# An antibody Fv against the divalent-cation tolerance protein CutA

The target was CutA, a divalent-cation tolerance protein from an unclassified Polynucleobacter. The site in question spanned helices, strands and loops, and mixed aromatic and aliphatic side chains with several glutamates.

Target sequence: MSKICLLITTFPSAEEAQVFGKLVVGNHLAACIQIQAPCTSIYQWEGVLETTQEYPVHIKTASSNKEALKKFIREHHSYEVPEIVCIDVDDVDTTYAEWVVNQTNKENKK

Starting Fv sequences: VH: QVQLQESGPGLVKPSETLSLTCTVSGGRKYIPYATWIRQPPGKGLEWIGYIFLTTLKYYNPSLKSRVTISVDTSKSQFSLKLSSVTAADTAVYYCATFKYAAHDASGAFLVWGHGTTVTVSS VL: DIQMTQSPSSVSASVGDRVTITCRASQGISKYLAWYQQKPGKAPKLLIYAASRLESGVPSRFSGSGSGTDFTLTISSLQPEDFATYYCQQAYSYSLTFGQGTKVEIK

Modelled complex:
């Protein structure tokens, strides 16, 4: 049973990712958001092979916040069908996991 | 499913502030890129600006000094204020949503309001 | 800002004709271009996004092509309901711009 999870989504620009990340962290939905270097996404959409540039975003949060974070992404993301991928963390440094859980607990932030 | 409706005064005096509201209904609770666009009589479309998630604002450089776009999430509304209007600001004003396809980073205005005519006249 | 120049400014054509409208960007915008149709008294309607992707519900006689700076909207067989003004719009920069429009008139 993991205490934290990694959530992955993508944005079309670093600026959108930054604005989104500040809201997520500021609302205590996650402890950390890491905006990656841009990537090339290749996929089929309506029978057409597409090549696009996106900014992956890695979000660390408490497992208890997983569903709230997914809902927040669905409601605030600019994409109609955003990537929302959750990975349960099998092994994590205990001190780091405690920090993540504490950052996502609104009662401890006053 | 998302529906947009503009409202506000149709007549504004020169030098005053034009103020419009867009009411959002249906679809998702939040609209990314709450956007205003205008069209003077017999002319093309002009993007005024947008706001993303209450804080990221971009305005047309030619209007920037006179424009304020704001969001009231509790009322599911966003607004436009354009100060110091002249006859050149007479136009149909549209609110719109700027959306991306699934993983396609290309944006487009998928849903538009019906437009509201604003006339600037003495 | 990125300037979008459409040509022609107007075209007069008959039902069944192939109509081609071009849009040129002042700098490269990759595929980040949309096309809209606007009928008198109505809000614009999205036709094409990402230069070539047909929006749901848009007739297949509409097609878009291009990348970089030069883009084309094609109506393969003009219908009476296609009388409208067409606009291109770049979504590459944060400061969005539209072309000046192309009016399609049915002879």
């Amino acid at each position: 049973m993991s205490k934290i999870c990694l959530l992955i989504t993508t944005f079309p620009s670093a600026e959108e990712a930054q604005v989104f990340g500040k809201l997520v962290v500021g609302n205590h939905l996650a402890a950390c958001i890491q905006i990656q270097a841009p990537c090339t996404s290749i996929y089929q959409w309506e029978g057409v092979l597409e090549t696009t540039q996106e900014y992956p975003v890695h979000i660390k949060t408490a497992s208890s916040n997983k569903e709230a974070l997914k809902k927040f992404i669905r409601e605030h993301h600019s994409y109609e069908v955003p990537e929302i991928v959750c990975i349960d963390v099998d092994d994590v440094d205990t001190t780091y996991a405690e920090w993540v859980v504490n950052q996502t607990n609104k009662e401890n932030k006053k | 499913q998302v529906q947009l409706q503009e409202s506000g005064p149709g007549l504004v005096k020169p030098s005053e502030t034009l103020s419009l509201t867009c009411t959002v209904s249906g679809g998702r609770k939040y609209i990314p890129y709450a956007t205003w666009i205008r069209q003077p009589p017999g002319k093309g479309l002009e993007w005024i600006g947008y706001i993303f998630l209450t804080t990221l604002k971009y305005y047309n450089p030619s209007l920037k000094s006179r424009v304020t776009i704001s969001v009231d999430t509790s009322k599911s509304q966003f607004s436009l204020k354009l100060s110091s209007v002249t006859a050149a600001d007479t136009a149909v004003y549209y609110c719109a949503t700027f959306k991306y396809a699934a993983h396609d980073a290309s944006g487009a205005f998928l849903v538009w309001g019906h437009g509201t005519t604003v006339t600037v006249s003495s | 800002d990125i300037q979008m120049t459409q040509s022609p400014s107007s075209v007069s054509a008959s039902v069944g004709d192939r109509v081609t409208i071009t849009c040129r960007a002042s700098q490269g915008i990759s595929k980040y271009l949309a096309w809209y149709q606007q009928k008198p008294g109505k809000a614009p309607k999205l036709l094409i996004y990402a230069a070539s992707r047909l929006e749901s519900g848009v007739p297949s006689r509409f097609s878009g092509s291009g990348s970089g700076t030069d883009f084309t909207l094609t109506i393969s067989s003009l219908q009476p309901e296609d009388f409208a003004t067409y606009y291109c719009q770049q979504a590459y920069s944060y400061s969005l711009t539209f072309g000046q429009g192309t009016k399609v008139e049915i002879k």

Binder residues carry the prefix HC (heavy chain) or LC (light chain), and unprefixed residues belong to CutA. Numbering is sequential along each chain and follows no antibody scheme. However plausible, all structures and binding effects here were computed, never measured. Each round mutated the working design, the best obtained up to that point, beginning with an Fv that could not be placed reliably on CutA.

## Round 1: HC Y30R, Y100E and D104E

Charged residues replaced tyrosines in CDR-H1 and CDR-H3, and a CDR-H3 aspartate became glutamate. None had known contacts. In silico, affinity declined relative to the starting design. With neither molecule reliably placed, no structural explanation was available.

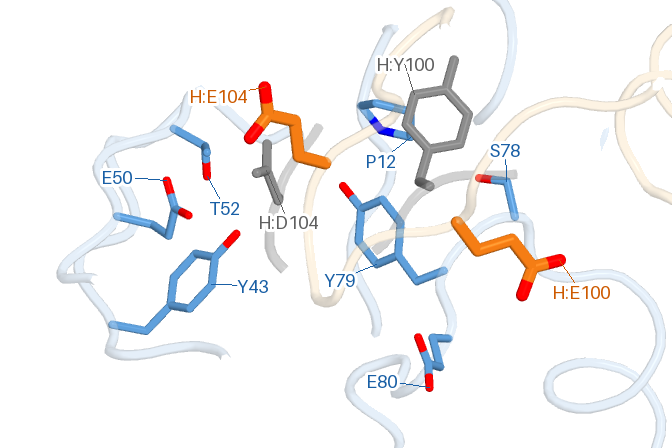
HC D104E and HC Y100E, with old side chains gray and new ones orange, near CutA residues including Y43, T52, Y79 and E80 in blue. Each close-up shows one of several predicted models, with close polar atoms joined by dashes; only those that persist from model to model count as bonds in the text.

## Round 2: HC D104V with LC L54N and Y94Q

Valine replaced the same aspartate, while amides entered CDR-L2 and CDR-L3, again at positions without known partners. The mutations were predicted to be roughly neutral for affinity. The binding mode remained undefined, and the starting design was retained.

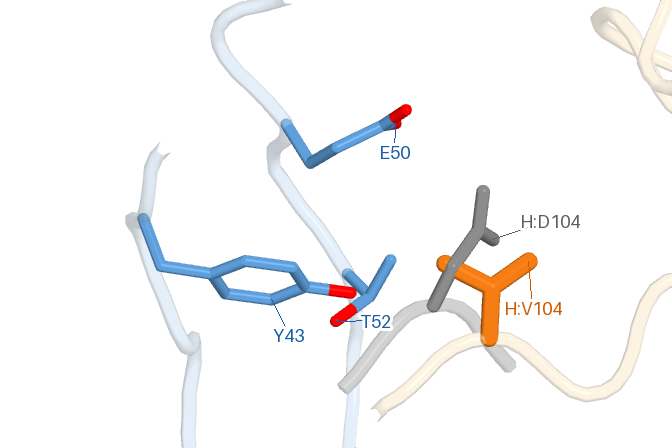
HC D104V with CutA Y43, E50 and T52.

## Round 3: HC A102F

A CDR-H3 alanine with no assignable contacts became phenylalanine. This Fv outperformed the starting design in modelled binding and became the working design.

A defined complex emerged, in which HC F102 lay against Y43, W45 and V81 and hydrogen-bonded to Y43 through its backbone. The ring probably anchored the loop by covering a hydrophobic patch too large for a methyl group.

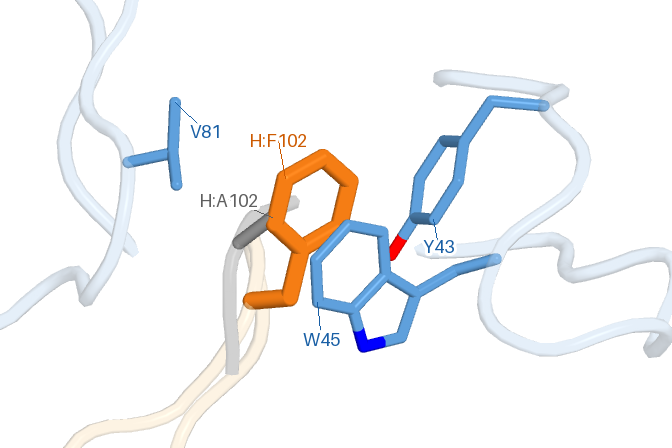
HC A102F with CutA Y43, W45 and V81.

## Round 4: HC R28G and D104M

Glycine replaced HC R28, which had hydrogen-bonded to the backbone of H77, Y79 and E80, and methionine replaced HC D104, which had rested on T52. Binding was expected to hold, and neither mutation was kept. The glycine had no lasting contact, while the methionine and HC A101 reached W45, so gains may have offset losses.

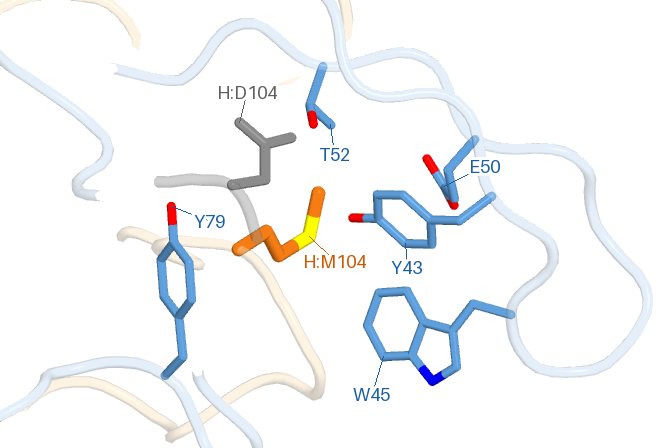
HC D104M with CutA Y43, W45, E50, T52 and Y79.

## Round 5: HC P32A and F102M

HC P32, which had touched S78, became alanine, and HC F102, seated against Y43, W45 and V81, became methionine. Computed affinity fell far below that of the working design, and the complex lost its definition. A flexible chain may have been a poor substitute for the ring, although removal of the rigid proline could also have mattered.

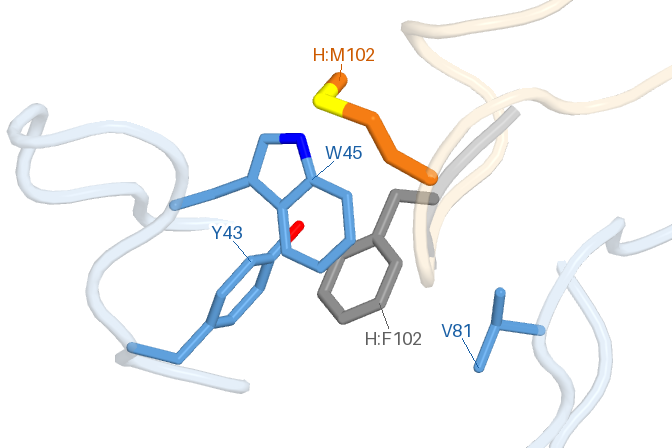
HC F102M with CutA Y43, W45 and V81.

## Round 6: HC F52I and D104T

Isoleucine replaced HC F52, the CDR-H2 ring covering E16 and V19, and threonine replaced HC D104 beside T52. The pair reduced predicted affinity. The isoleucine retained only E16, and the threonine merely grazed Y43, T52 and Y79. Looser packing at either position could have been responsible.

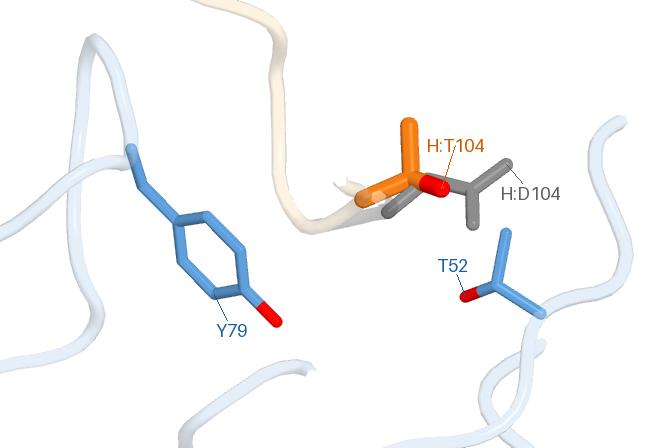
HC D104T with CutA T52 and Y79.

## Round 7: HC Y100K

HC Y100, which had lain along S78, Y79 and E80, became lysine. This Fv roughly matched the working design in modelled binding and was set aside. The lysine formed a salt bridge with E16 and a main-chain hydrogen bond with E80, while HC A101 lost its own bond to E80. One set of interactions had apparently been traded for an equivalent one.

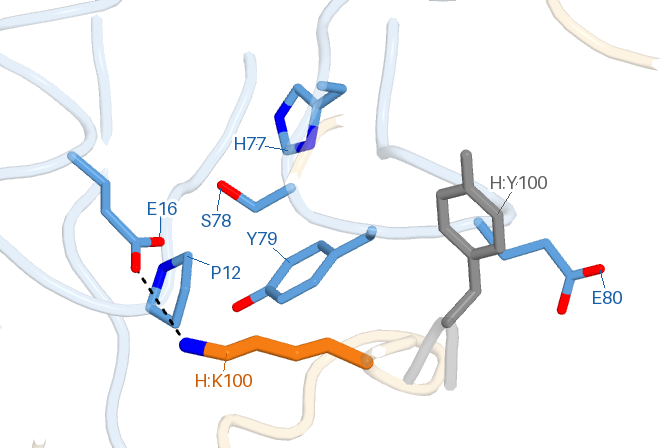
HC Y100K with CutA residues including E16, S78, Y79 and E80.

## Round 8: HC Y33I

Isoleucine replaced HC Y33 of CDR-H1, which had both leaned on E16 and hydrogen-bonded to it. Binding was expected to fall. The isoleucine touched S78 instead, and CDR-H3 lost hydrogen bonds to the backbone of E80 and V81. A new salt bridge from HC K99 to E80 seemingly could not make up for these losses.

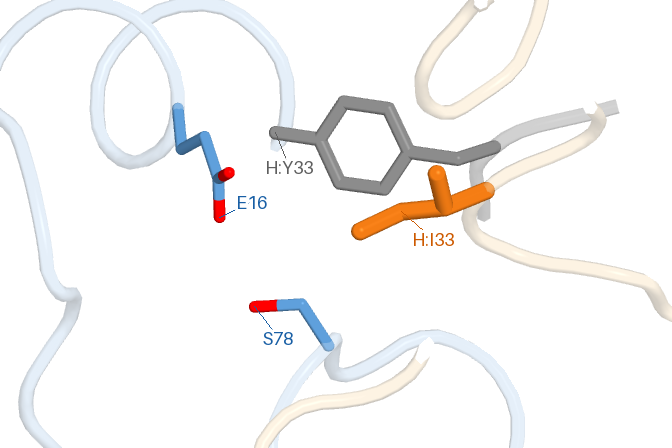
HC Y33I with CutA E16 and S78.

## Round 9: HC R28Y and L53T

Tyrosine replaced HC R28, partner to the backbone of H77, Y79 and E80, and threonine replaced HC L53, which had sat against V19, L23 and H76. In silico, affinity declined sharply, and no reliable placement remained. Since loss of the arginine had been tolerated in round 4, suspicion fell on the small, polar threonine, though the bulky tyrosine could not be excluded.

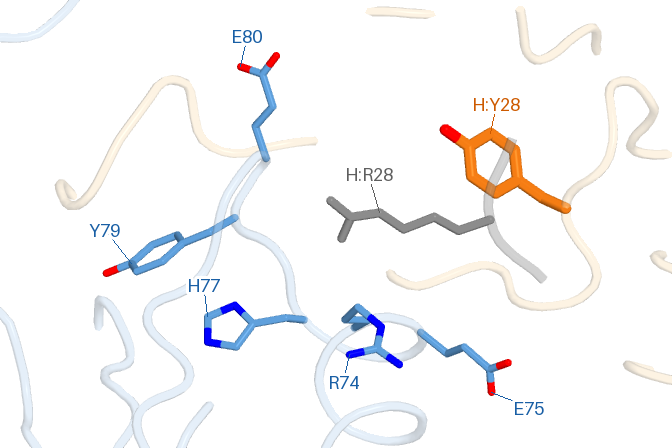
HC R28Y, superimposed on the earlier complex, with CutA R74, E75, H77, Y79 and E80.

## Round 10: HC Y100N and A101Y

HC Y100, alongside S78 to E80, became asparagine, and HC A101, whose main chain had paired with E80, became tyrosine. The mutations were about neutral for predicted affinity and were not retained. The asparagine touched Y79 and bonded to the backbone of S78 and E80, while the tyrosine's main chain paired with V81. Reliance on backbone bonds may explain this segment's tolerance.

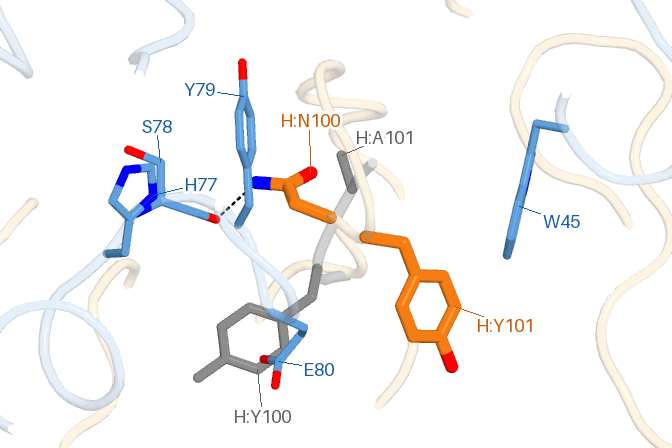
HC Y100N and HC A101Y with CutA W45 and H77 to E80.

## Round 11: HC D104N with LC K31R

HC D104, resting on T52, became asparagine, and LC K31 of CDR-L1, which had only brushed E50 and T52, became arginine. This Fv surpassed the working design in computed binding, and both mutations were carried forward.

The asparagine hydrogen-bonded to T52 and the Q53 backbone and contacted P12 and Y79. The arginine lay on V48 and formed a salt bridge with E50. The Fv also shifted, bringing HC Y30 onto L23 and F72. Both a neutral amide and a longer cation plausibly suited this acidic surface, but their contributions could not be separated.

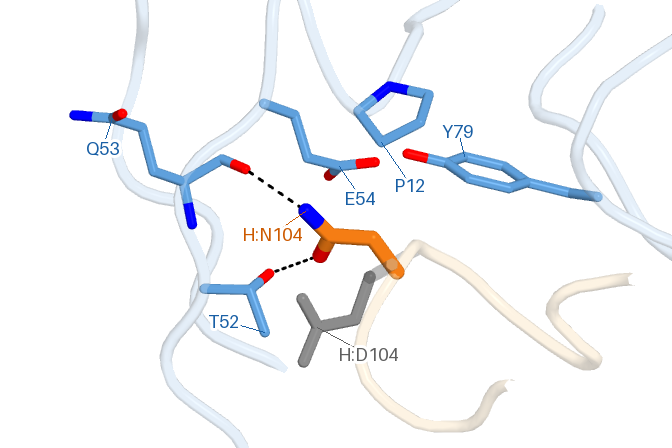
HC D104N with CutA P12, T52, Q53, E54 and Y79.

## Round 12: HC N104M with LC Y32E

Methionine replaced the asparagine bonded to T52 and Q53, and glutamate replaced LC Y32, which had skimmed T51 and T52. Binding was predicted to weaken. The methionine made only glancing contacts, the glutamate made no stable ones, and the Fv shifted, drawing HC Y30 off L23 and F72. Lost hydrogen bonds, added negative charge or both were likely causes.

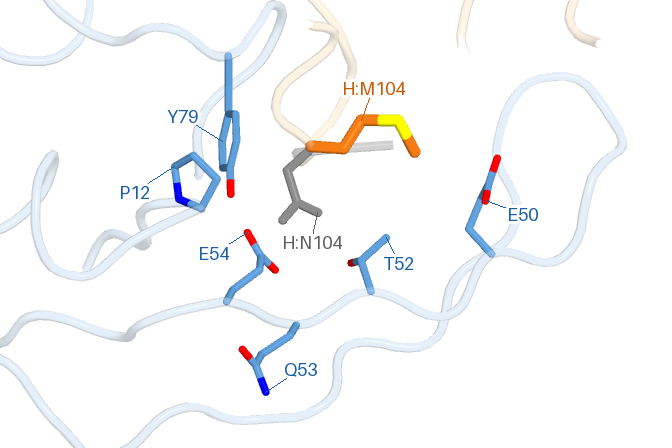
HC N104M with CutA residues including P12, T52, Q53 and Y79.

## Round 13: HC Y33L and L53S

HC Y33, by then hydrogen-bonded to E16 and S78, became leucine, and HC L53, nestled against V19, F20 and L23, became serine. Computed affinity dropped steeply, leaving no defined complex. The mutations removed a hydrogen-bonding ring and a hydrophobic contact together, and either loss may have mattered, in keeping with rounds 8 and 9.

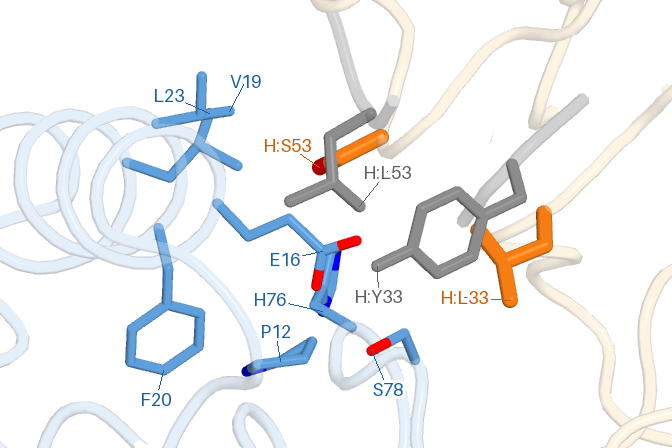
HC Y33L and HC L53S with CutA residues including E16, V19, F20, L23 and S78.

## Round 14: HC Y30D and F52I with LC R53Y

Aspartate replaced HC Y30, which had covered L23, F72 and H76 and bonded to N27. Isoleucine replaced HC F52 over E16, V19 and S78, and tyrosine replaced LC R53, the salt-bridge partner of E46. The combination greatly reduced predicted affinity, and the Fv could no longer be placed reliably. Loss of the two HC rings was a plausible cause, although no mutation was isolated.

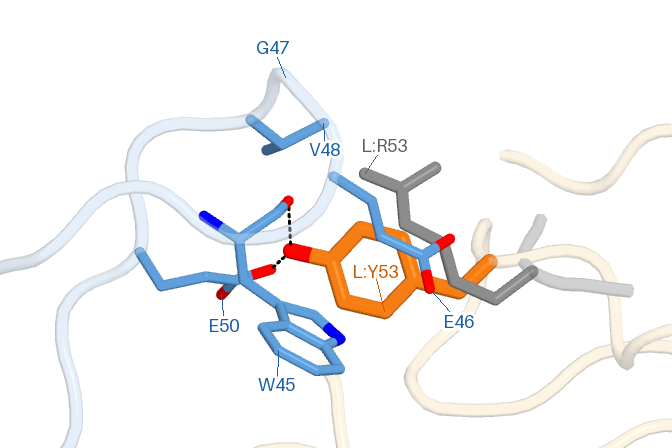
LC R53Y with CutA W45, E46, G47, V48 and E50.

## Round 15: HC F52N

HC F52 alone, in contact with E16, V19 and S78, became asparagine. This Fv fell far short of the working design in modelled binding and had no settled orientation. A small polar amide presumably could not reproduce the ring's broad contact with the helix.

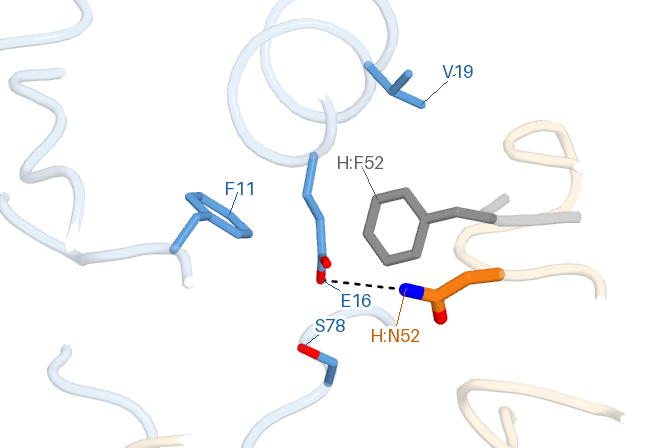
HC F52N with CutA F11, E16, V19 and S78.

## Round 16: HC P32D

Aspartate replaced HC P32, which had rested against H76. Binding was expected to fall substantially. The aspartate touched S78 and bonded to its backbone, but HC Y33 lost its bond to S78, and HC K99 its packing against E80. These changes hardly explained so large an effect; burying a charge or loosening CDR-H1 may have contributed.

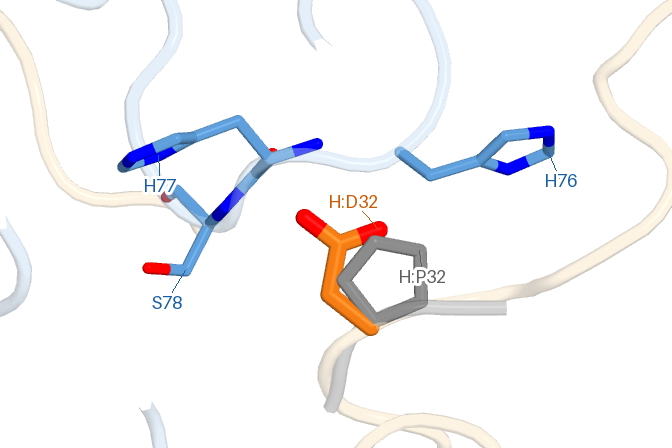
HC P32D with CutA H76, H77 and S78.

## Round 17: HC A101V and H103K with LC R53S

Valine replaced HC A101, whose main chain had paired with V81. Lysine replaced HC H103, which had touched Y43 and hydrogen-bonded to E54, and serine replaced LC R53 opposite E46. In silico, affinity improved, and this variant became the working design.

The valine's main chain bonded to both E80 and V81, and the lysine lay along Y43 and Y79 in a salt bridge with E54. The serine only grazed W45 and E46. The CDR-H3 gains may have outweighed the lost E46 salt bridge, but no single mutation could be credited.

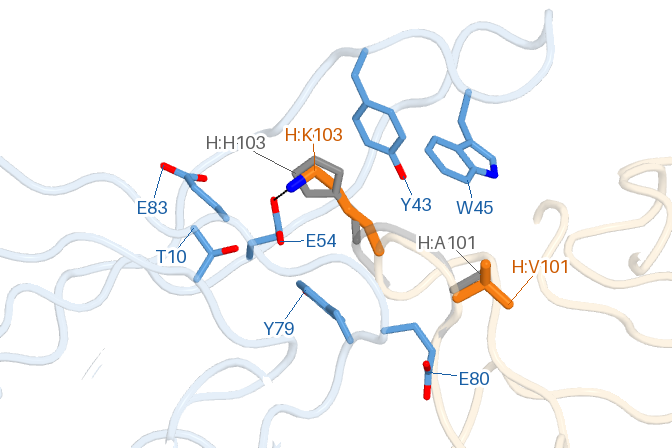
HC H103K and HC A101V with CutA residues including Y43, E54, Y79 and E80.

## Round 18: HC Y30Q

HC Y30, spread across L23, F72 and H76, became glutamine. The mutation severely reduced predicted affinity. Glutamine kept only H76, while HC P32 lost H76 and HC L53 lost F20. The ring had probably both covered a hydrophobic patch and steadied its neighbours.

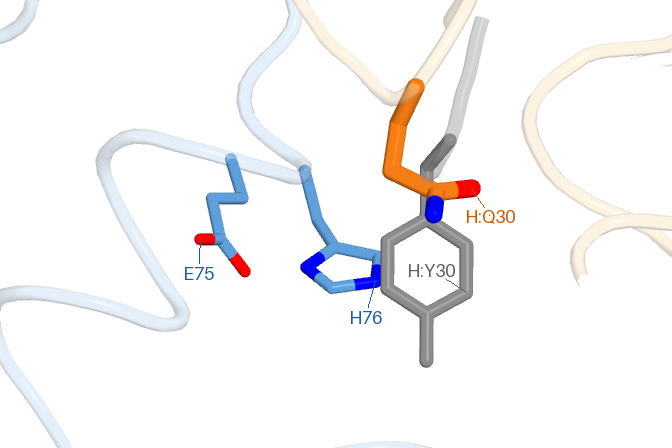
HC Y30Q, with the earlier binder superimposed on the new complex, near CutA E75 and H76.

## The resulting design

The best design overall was that of round 17, carrying HC A101V, A102F, H103K and D104N with LC K31R and R53S. Its predicted binding was far better than that of the starting Fv, and its interface was modelled with moderate confidence.

Final Fv sequences: VH: QVQLQESGPGLVKPSETLSLTCTVSGGRKYIPYATWIRQPPGKGLEWIGYIFLTTLKYYNPSLKSRVTISVDTSKSQFSLKLSSVTAADTAVYYCATFKYVFKNASGAFLVWGHGTTVTVSS VL: DIQMTQSPSSVSASVGDRVTITCRASQGISRYLAWYQQKPGKAPKLLIYAASSLESGVPSRFSGSGSGTDFTLTISSLQPEDFATYYCQQAYSYSLTFGQGTKVEIK

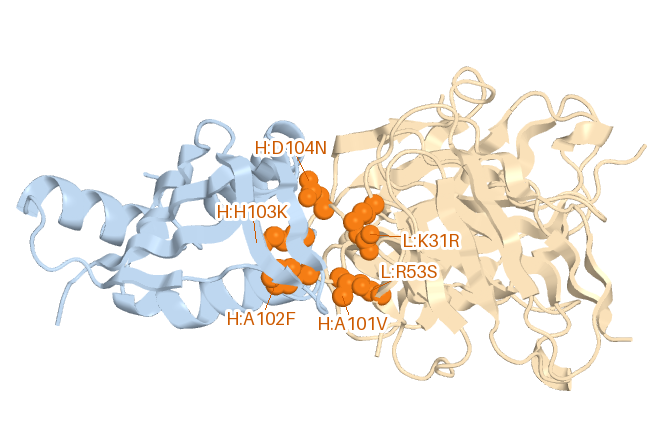
The whole final complex, with CutA pale blue, the Fv pale orange and side chains that differ from the start as orange spheres.

## What CutA asked of a binder

The predictions favored an aromatic anchor at HC 102 against Y43, W45 and V81, the only gain traced to a single mutation. On the helices they favored aromatic rings at HC 30, facing L23, F72 and H76, and at HC 52, facing E16 and V19. They also preferred proline at HC 32 and tyrosine at HC 33, hydrogen-bonded to E16 and S78. Leucine at HC 53 appeared to suit V19, F20 and L23, although it was never varied alone.

Along the acidic strands, the favored combinations placed cations at HC 103 and LC 31, opposite E54 and E50, and a neutral amide at HC 104, bonded to T52 and Q53. HC 100 and HC 101 paired with the backbone of the S78 to V81 loop and accepted varied side chains.

The predictions argued against small or polar replacements at the hydrophobic contacts and against aliphatic residues at HC 33. Every variant that added negative charge also fared worse, though usually in company with other mutations.